# Reshaping an antibody against a Rhizobium toxin

The target was an addiction module toxin of the RelE/StbE family, from Rhizobium. The binding site lay mostly on helices, where acidic and basic side chains were interspersed with hydrophobic ones.

Target sequence: MKLLWSAKAASDRKRAIQFIADKNVGAAIGQLDEIERQTDFLIDQPEIGRPGRIDGTRELVISRTSLIVIYRVRQKLKQVEILRLVHGAQKWPPKS

The binder was an antibody Fv, made of heavy-chain and light-chain variable domains.

Starting design: VH: QVQLVQSGAEVKKPGASVKVSCKASGYTFTDYRMNWVRQAPRQGLEWMGMIYPLFGLTRYAQKFKDRVTMTRDTSTSTVYMELSSLRSEDTAVYYCARQERFPYGVALAYWGQGTLVTVSS VL: DIVMTQTPLSLSVTPGQPASISCRSSESLVYIFGTNFLYWYLHKPGQPPQLLIYLASKRASGVPDRFSGSGSGTDFTLKISRVEAEDVGVYYCMQTLGETYTFGGGTKVEIK

Predicted structure:
Amino acid sequence: MKLLWSAKAASDRKRAIQFIADKNVGAAIGQLDEIERQTDFLIDQPEIGRPGRIDGTRELVISRTSLIVIYRVRQKLKQVEILRLVHGAQKWPPKS
Amino acid sequence: QVQLVQSGAEVKKPGASVKVSCKASGYTFTDYRMNWVRQAPRQGLEWMGMIYPLFGLTRYAQKFKDRVTMTRDTSTSTVYMELSSLRSEDTAVYYCARQERFPYGVALAYWGQGTLVTVSS
Amino acid sequence: DIVMTQTPLSLSVTPGQPASISCRSSESLVYIFGTNFLYWYLHKPGQPPQLLIYLASKRASGVPDRFSGSGSGTDFTLKISRVEAEDVGVYYCMQTLGETYTFGGGTKVEIK
Repeated sequence: MKLLWSAKAASDRKRAIQFIADKNVGAAIGQLDEIERQTDFLIDQPEIGRPGRIDGTRELVISRTSLIVIYRVRQKLKQVEILRLVHGAQKWPPKS
Repeated sequence: QVQLVQSGAEVKKPGASVKVSCKASGYTFTDYRMNWVRQAPRQGLEWMGMIYPLFGLTRYAQKFKDRVTMTRDTSTSTVYMELSSLRSEDTAVYYCARQERFPYGVALAYWGQGTLVTVSS
Repeated sequence: DIVMTQTPLSLSVTPGQPASISCRSSESLVYIFGTNFLYWYLHKPGQPPQLLIYLASKRASGVPDRFSGSGSGTDFTLKISRVEAEDVGVYYCMQTLGETYTFGGGTKVEIK
């Protein structure tokens, strides 16, 4: 399977990492490590996330962080697409 | 094909600084972290730190944190390692190495050719 | 920092005989799904280091099957089933689970 980050998910990641880096660069790198290492498992095991609250999506809780990856599996295309990266305290899905 | 081409050998005096470059090609530069590893004569390999080019974020080994600066130029796909306040024990070959991802985990599979930095009075 | 301790410091081996190198970490290297972030490199004179084994036990591309890695947690072993002249060099274990990466002290392998 190929792992893809949507434009919106890439923006989510940049925003989250910049917020942490403004306070602690070491912590920001640590969160990037966890995101990358754990989302890379989706290449071989796309089912490790839980069924998502939005139909057709799955959710991967990133261990050792407060972050959740929202993704979908495109079996016909042999792709896992990361749709969003959200903080566990955020309301998901958004109201509107 | 992945290539990492480093700048040439340098001779420096104690107290000076050195800036070694590592130009990457054959892959999407911003997708992979770049590490710096050195080996002094009759010494082992020593990890100095790494940079994530997409964000410009760095992490340094404790030993070097006060003297090393790693930067990148995304327009030229080049990373730089600058070591200041040089001492004779900084004489070493300095390598850049790309940090791999799945399926290798966090391996260093692609290395530059090495840059000899000699610090002598 | 995670301290990596290699033994022996050097090894003199008759060609065709086995060799075994031990690496011990000061902390467990186990990540999620039971993976160990432990790597083995060979550094030959005049060349950059070469990745041999990744994730404790997996051979890198082009590495002969006489090389094998094993172990988990804090204790790891690199074995060469039959040492050849081209295997001469210094072998390093490396961990990448910690905040900083660390190499072992190295094991020099020579032919008798």

All structures and outcomes here came from a model's predictions, not from experiments. A script chose the replacements, and each candidate was built on, and compared with, the best design so far. Residues are numbered sequentially along each chain, not by an antibody scheme.

## 1. Light-chain T100V

Light-chain T100, in CDR-L3, had no stable contact with the target. Valine exchanged its hydroxyl for a methyl group.

Predicted affinity stayed about the same. Valine found no lasting contact either, which probably explained the indifference, and the starting design was retained.

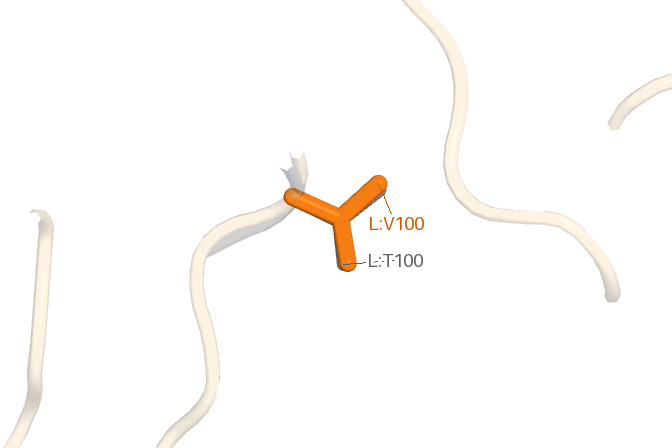
Light-chain T100V, with the old side chain gray and the new one orange; target residues, blue in other close-ups, are too distant to appear. Here and below, any dashes link polar atoms that lie close in one sampled model; only those that persist from model to model count as bonds in the text.

## 2. Light-chain T96I

Isoleucine replaced light-chain T96, a CDR-L3 residue whose backbone formed a hydrogen bond with target R37.

Computed binding hardly moved, and the replacement was not kept. The bond survived, presumably because isoleucine could present the same backbone atoms.

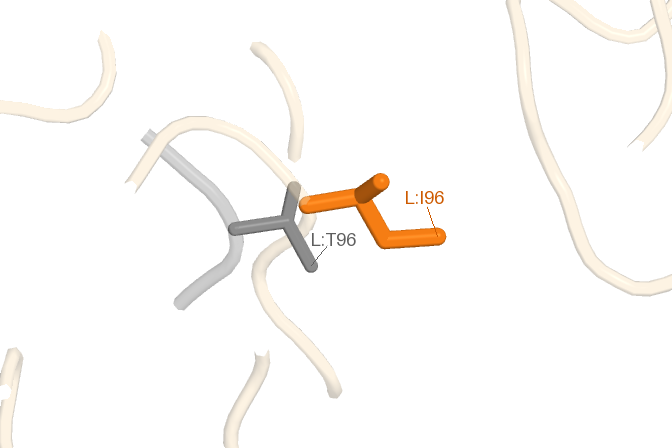
Light-chain T96I, with no target residue near enough to be drawn.

## 3. Heavy-chain Y52K

In CDR-H2, heavy-chain Y52 rested against target L32 and E36 and hydrogen-bonded to the latter. This candidate put lysine there.

Predicted affinity fell, so tyrosine stayed. Lysine still touched L32 and formed a salt bridge with E36. Elsewhere, heavy-chain V106 met target R37, while heavy-chain F55 lost target I17. The new charge pair apparently could not make up for the broad, rigid aromatic ring.

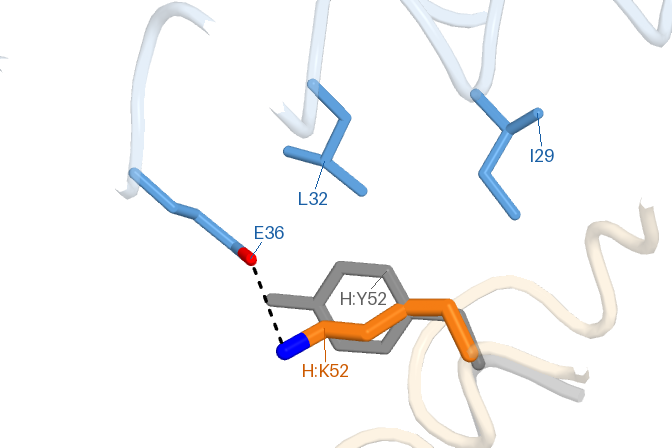
Heavy-chain Y52K beside target I29, L32 and E36.

## 4. Heavy-chain R33H and light-chain T96E

Heavy-chain R33, in CDR-H1, formed salt bridges with target D33 and E36. It became histidine, while light-chain T96, the backbone partner of target R37, became glutamate.

The candidate was less likely to bind, by the model, and was discarded. Histidine touched target I29 and hydrogen-bonded to D33, but the salt bridges were gone. The glutamate only grazed R37, and light-chain Y31 lost packing against target Q38 and F41. A shorter, mostly neutral histidine seemed a poor match for the acidic patch, though either replacement could have been responsible.

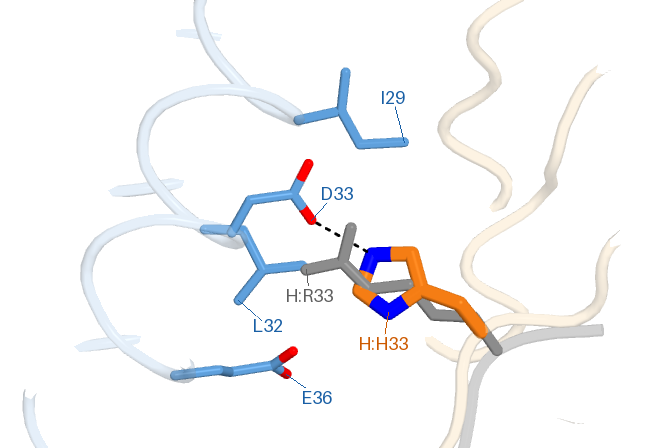
Heavy-chain R33H with target I29, L32, D33 and E36.

## 5. Heavy-chain R33H and light-chain L97D

Histidine again replaced the salt-bridging heavy-chain R33. This time it came with aspartate at light-chain L97, a CDR-L3 residue that only brushed target R37.

Computed binding went down sharply, and neither replacement was kept. The model could not place the antibody with confidence, so there were no contacts to interpret. Both histidine candidates cast suspicion on the loss of arginine, but neither isolated it.

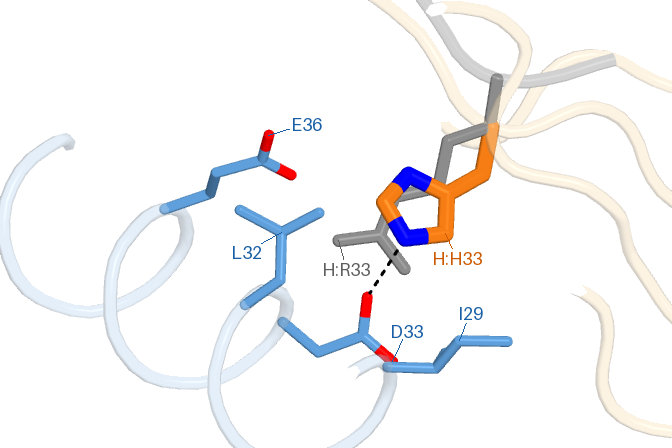
Heavy-chain R33H, drawn near target I29, L32, D33 and E36.

## 6. Heavy-chain R101K

Heavy-chain R101, in CDR-H3, lay against target E36 and formed a salt bridge with target D40. Lysine offered the same charge on a shorter side chain.

There was little change in predicted affinity, and arginine remained. Lysine scarcely reached D40, which suggested that a positive charge near these acids mattered more than a particular salt bridge.

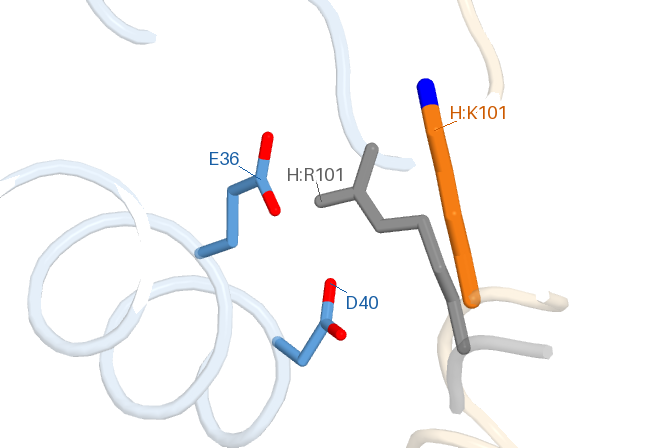
Heavy-chain R101K near target E36 and D40.

## 7. Light-chain F33N

The ring of light-chain F33, in CDR-L1, contacted target F41 and I48. It gave way to a smaller, polar asparagine.

Predicted affinity rose, making this the best design so far. Asparagine still touched F41 but no longer reached I48, and light-chain T35 also lost contact with F41. These losses did not explain the gain; perhaps the bulky ring had made the loop sit awkwardly.

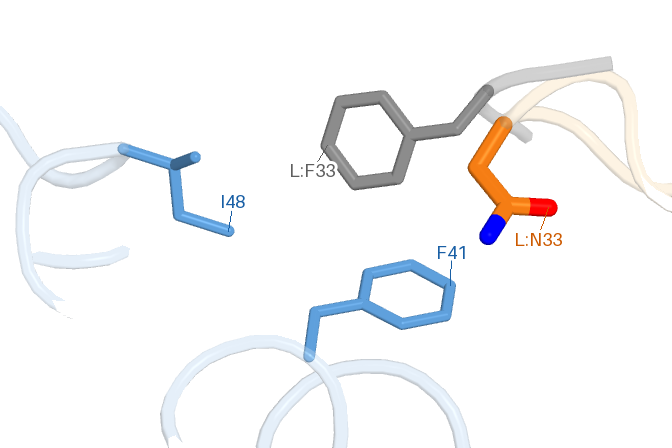
Light-chain F33N beside target F41 and I48.

## 8. Heavy-chain V106E and light-chain F37W

Both positions lay near target R37. Heavy-chain V106, in CDR-H3, hardly touched it, while light-chain F37, in CDR-L1, pressed against it. They became glutamate and tryptophan, respectively.

Computed binding went up, and both replacements were carried forward. Glutamate formed a salt bridge with R37, while tryptophan maintained the aromatic contact. Heavy-chain R101 gained a salt bridge to target E36, although heavy-chain R59 and F102 lost hydrogen bonds. An acid and a broad ring are natural partners for arginine, but this candidate could not separate their contributions.

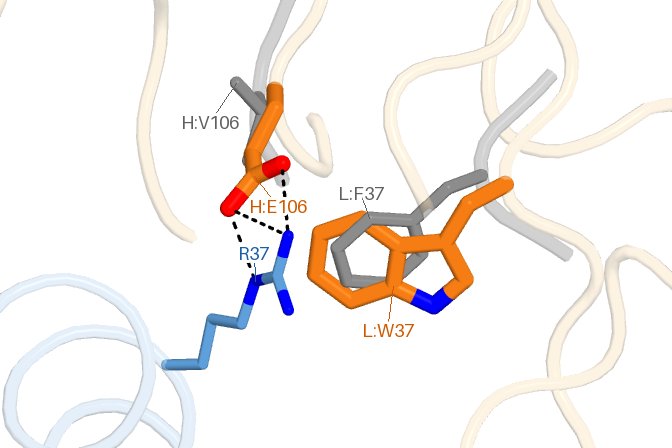
Light-chain F37W and heavy-chain V106E around target R37.

## 9. Heavy-chain Y52M and T58Y

Heavy-chain Y52 now touched target I29 and L32 and hydrogen-bonded to E36. It became methionine, while heavy-chain T58, a CDR-H2 residue skimming target V25 and I29, became tyrosine.

By the model, the candidate was about as likely to bind as before, and it was not adopted. Methionine kept only the I29 contact, the new tyrosine remained peripheral, and heavy-chain R101 lost its bridge to E36. Position 52 may have tolerated a hydrophobic chain better than charged lysine, or the replacements may have offset each other.

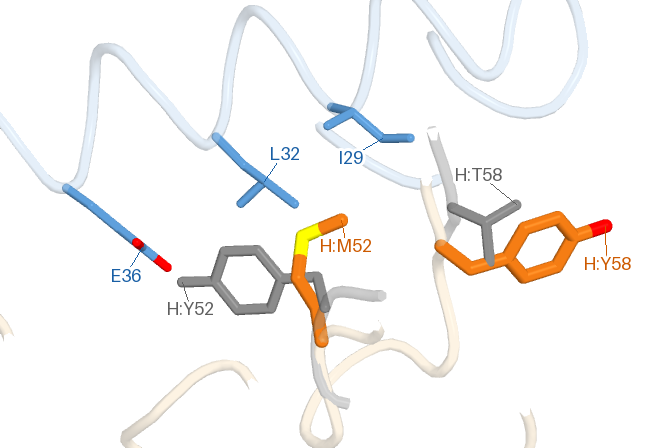
Heavy-chain Y52M and T58Y with target I29, L32 and E36.

## 10. Heavy-chain F102I and light-chain W37F

Heavy-chain F102, in CDR-H3, lay across target D40, I43 and D44. It became isoleucine, and light-chain W37, next to target R37, reverted to phenylalanine.

Predicted affinity was lower, so the pair was dropped. Isoleucine reached only D40, whereas the restored phenylalanine still contacted R37. Reduced coverage of the helix was a plausible cause, though the smaller light-chain ring may also have contributed.

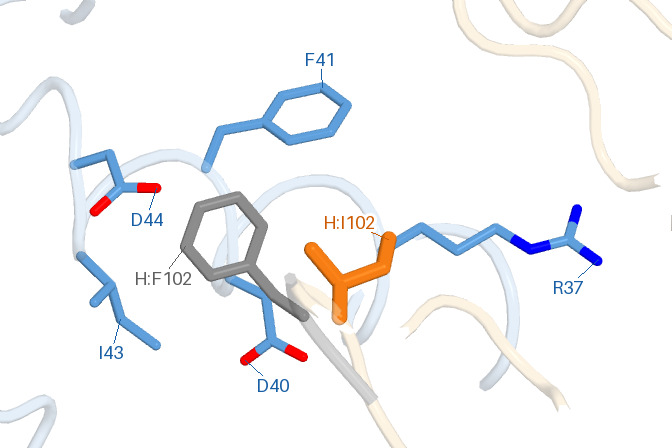
Heavy-chain F102I with target R37, D40, F41, I43 and D44.

## 11. Heavy-chain R101N

By now heavy-chain R101 formed salt bridges with both target E36 and D40. This candidate substituted a short, neutral asparagine.

Computed binding went down, and arginine was retained. Asparagine made no persistent contact with the target. Since lysine had been tolerated earlier, the position appeared to need positive charge, reach, or both.

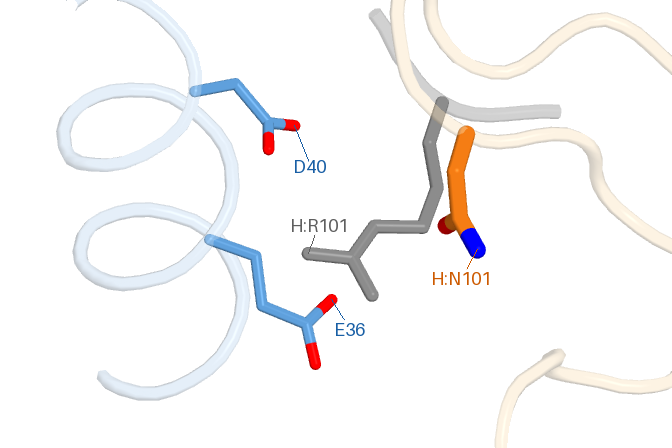
Heavy-chain R101N near target E36 and D40.

## 12. Light-chain N33F

Light-chain N33, which touched target F41, was changed back to its original phenylalanine.

Predicted affinity fell steeply, so asparagine stayed. The ring contacted F41 and recovered target I48, again showing that extra hydrophobic contact need not help. The penalty exceeded the earlier gain from removing the ring, possibly because the loop now also held the larger light-chain W37, but the contacts gave no clear explanation.

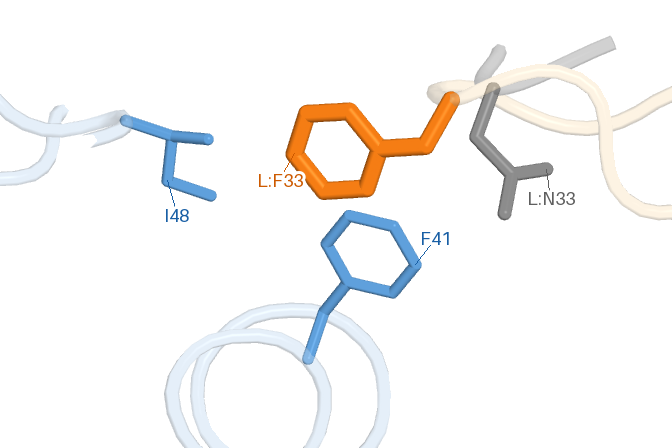
Light-chain N33F beside target F41 and I48.

## 13. Light-chain I32R

Arginine replaced light-chain I32, a CDR-L1 residue that leaned on target Q38.

The model rated this candidate less likely to bind, and it was set aside. Arginine left Q38 and met S63 in a target loop. Giving up a compact contact with the helix probably cost something, and nearby target R64 may have made a positive charge unwelcome.

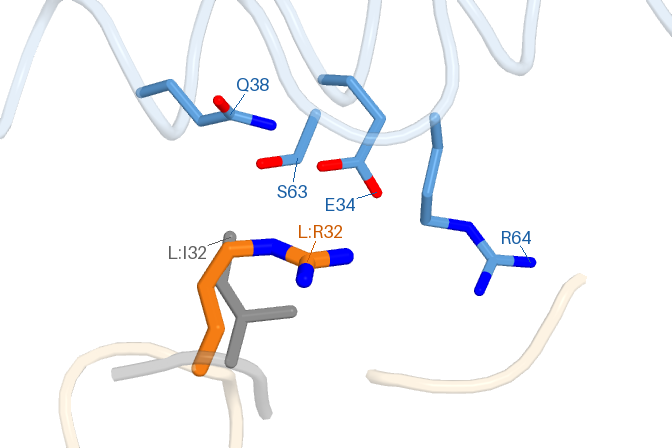
Light-chain I32R among target E34, Q38, S63 and R64.

## 14. Light-chain Y31G and L97V

Light-chain Y31, in CDR-L1, hydrogen-bonded to target E34 and Q38 and nestled against E34, R37 and F41. It became glycine, while light-chain L97, at the fringe of target R37, became valine.

Predicted affinity was far lower, and both replacements were rejected. Glycine held none of the tyrosine's contacts, while valine remained as marginal as leucine. Losing the ring and its hydroxyl was the likelier cause, although that change was not tested alone.

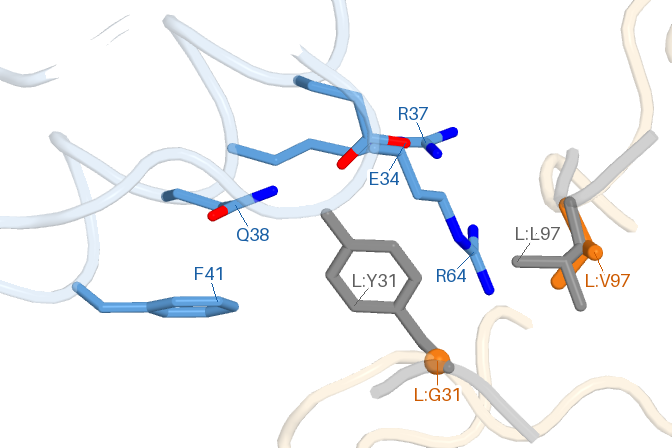
Light-chain Y31G and L97V with target E34, R37, Q38, F41 and R64.

## 15. Heavy-chain T58A

Heavy-chain T58 made only glancing contact with target V25 and I29. Here it was trimmed to alanine.

Computed binding went up, and this became the best design so far. Alanine was just as peripheral, but neighboring heavy-chain L57 gained a contact with target A21. The benefit may have been indirect, with a smaller side chain letting CDR-H2 settle differently.

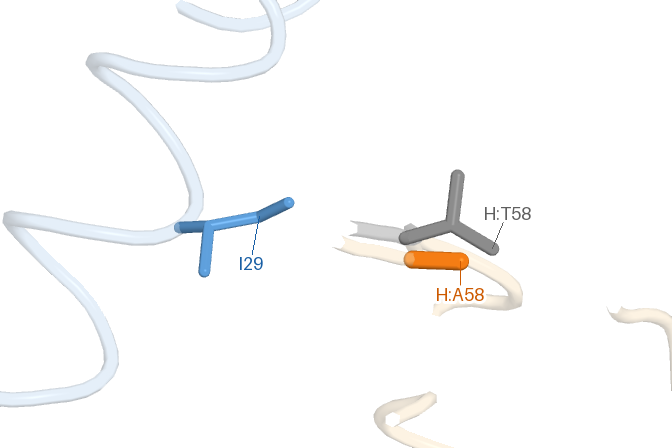
Heavy-chain T58A near target I29.

## 16. Heavy-chain E106D

Heavy-chain E106 both lay along target R37 and formed a salt bridge with it. Aspartate preserved the charge on a chain one carbon shorter.

Predicted affinity fell, leaving glutamate in place. The salt bridge persisted but the packing disappeared, suggesting that length mattered as well as charge.

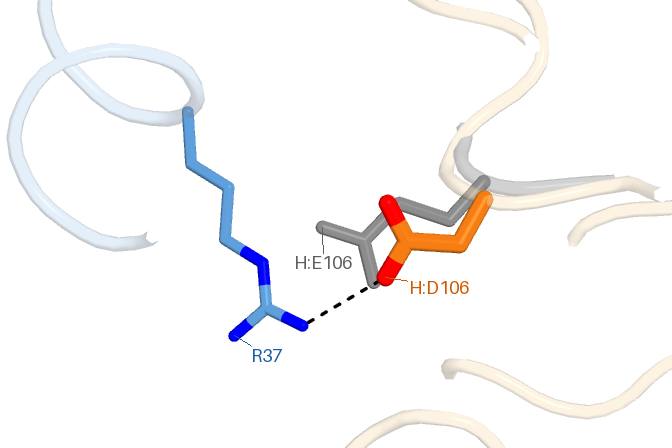
Heavy-chain E106D beside target R37.

## 17. Heavy-chain E106Q and light-chain N33I

Heavy-chain E106, the charged partner of target R37, became neutral glutamine. Light-chain N33, against target F41, became isoleucine.

The candidate was less likely to bind, by the model, and was not kept. Glutamine traded the salt bridge for hydrogen bonds to target D33 and R37, while isoleucine still touched F41. Nearby contacts shifted, with heavy-chain R59 losing its salt bridge to D33. Either the missing charge or the return of a hydrophobic residue at light-chain position 33 could have explained the result.

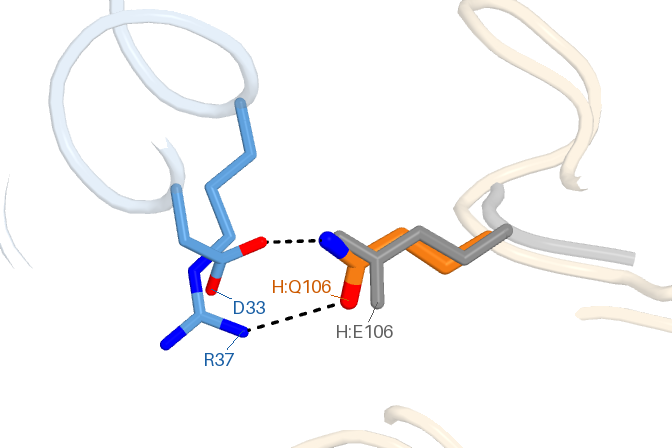
Heavy-chain E106Q with target D33 and R37.

## The final design

Candidate 15 was the overall best. It carried heavy-chain T58A and V106E with light-chain F33N and F37W. Its predicted affinity was far higher than that of the starting design, and its interface was modelled with confidence.

Final design: VH: QVQLVQSGAEVKKPGASVKVSCKASGYTFTDYRMNWVRQAPRQGLEWMGMIYPLFGLARYAQKFKDRVTMTRDTSTSTVYMELSSLRSEDTAVYYCARQERFPYGEALAYWGQGTLVTVSS VL: DIVMTQTPLSLSVTPGQPASISCRSSESLVYINGTNWLYWYLHKPGQPPQLLIYLASKRASGVPDRFSGSGSGTDFTLKISRVEAEDVGVYYCMQTLGETYTFGGGTKVEIK

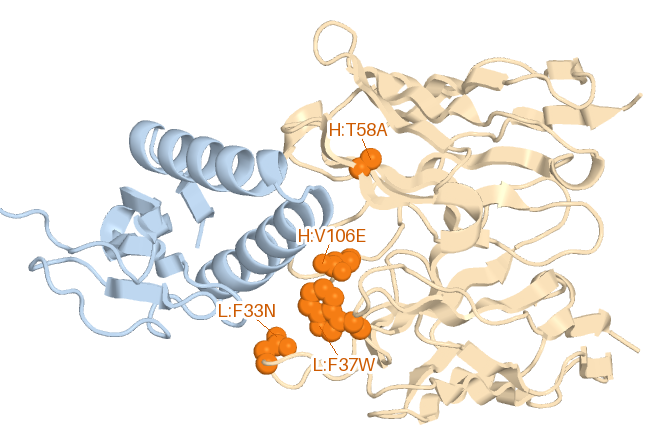
The final complex, with the target pale blue, the binder pale orange and side chains that differ from the start as orange spheres.

## What this target wanted from a binder

The predictions favored long, positive side chains opposite the target's acidic stretch of D33, E36 and D40, supplied by heavy-chain R33, R59 and R101. Lysine was tolerated at position 101. Target R37 was best served by a glutamate at heavy-chain position 106, alongside the ring of light-chain W37 and the backbone of light-chain T96.

Aromatic and hydrophobic residues framed these charges. Heavy-chain Y52, F55 and L57 covered the patch around target I17, A21, I29 and L32, although F55 and L57, like R59, were never varied. Heavy-chain F102 reached target I43 and D44, and light-chain Y31 combined packing with hydrogen bonds to target E34 and Q38. At the edges, the model preferred smaller residues: asparagine at light-chain position 33 and alanine at heavy-chain position 58.

The predictions argued against phenylalanine at light-chain position 33 and arginine at light-chain position 32. In the heavy chain, they disfavored lysine at 52, asparagine at 101 and aspartate at 106. Removing heavy-chain R33, heavy-chain F102 or light-chain Y31 also looked costly, though that evidence came only from paired replacements.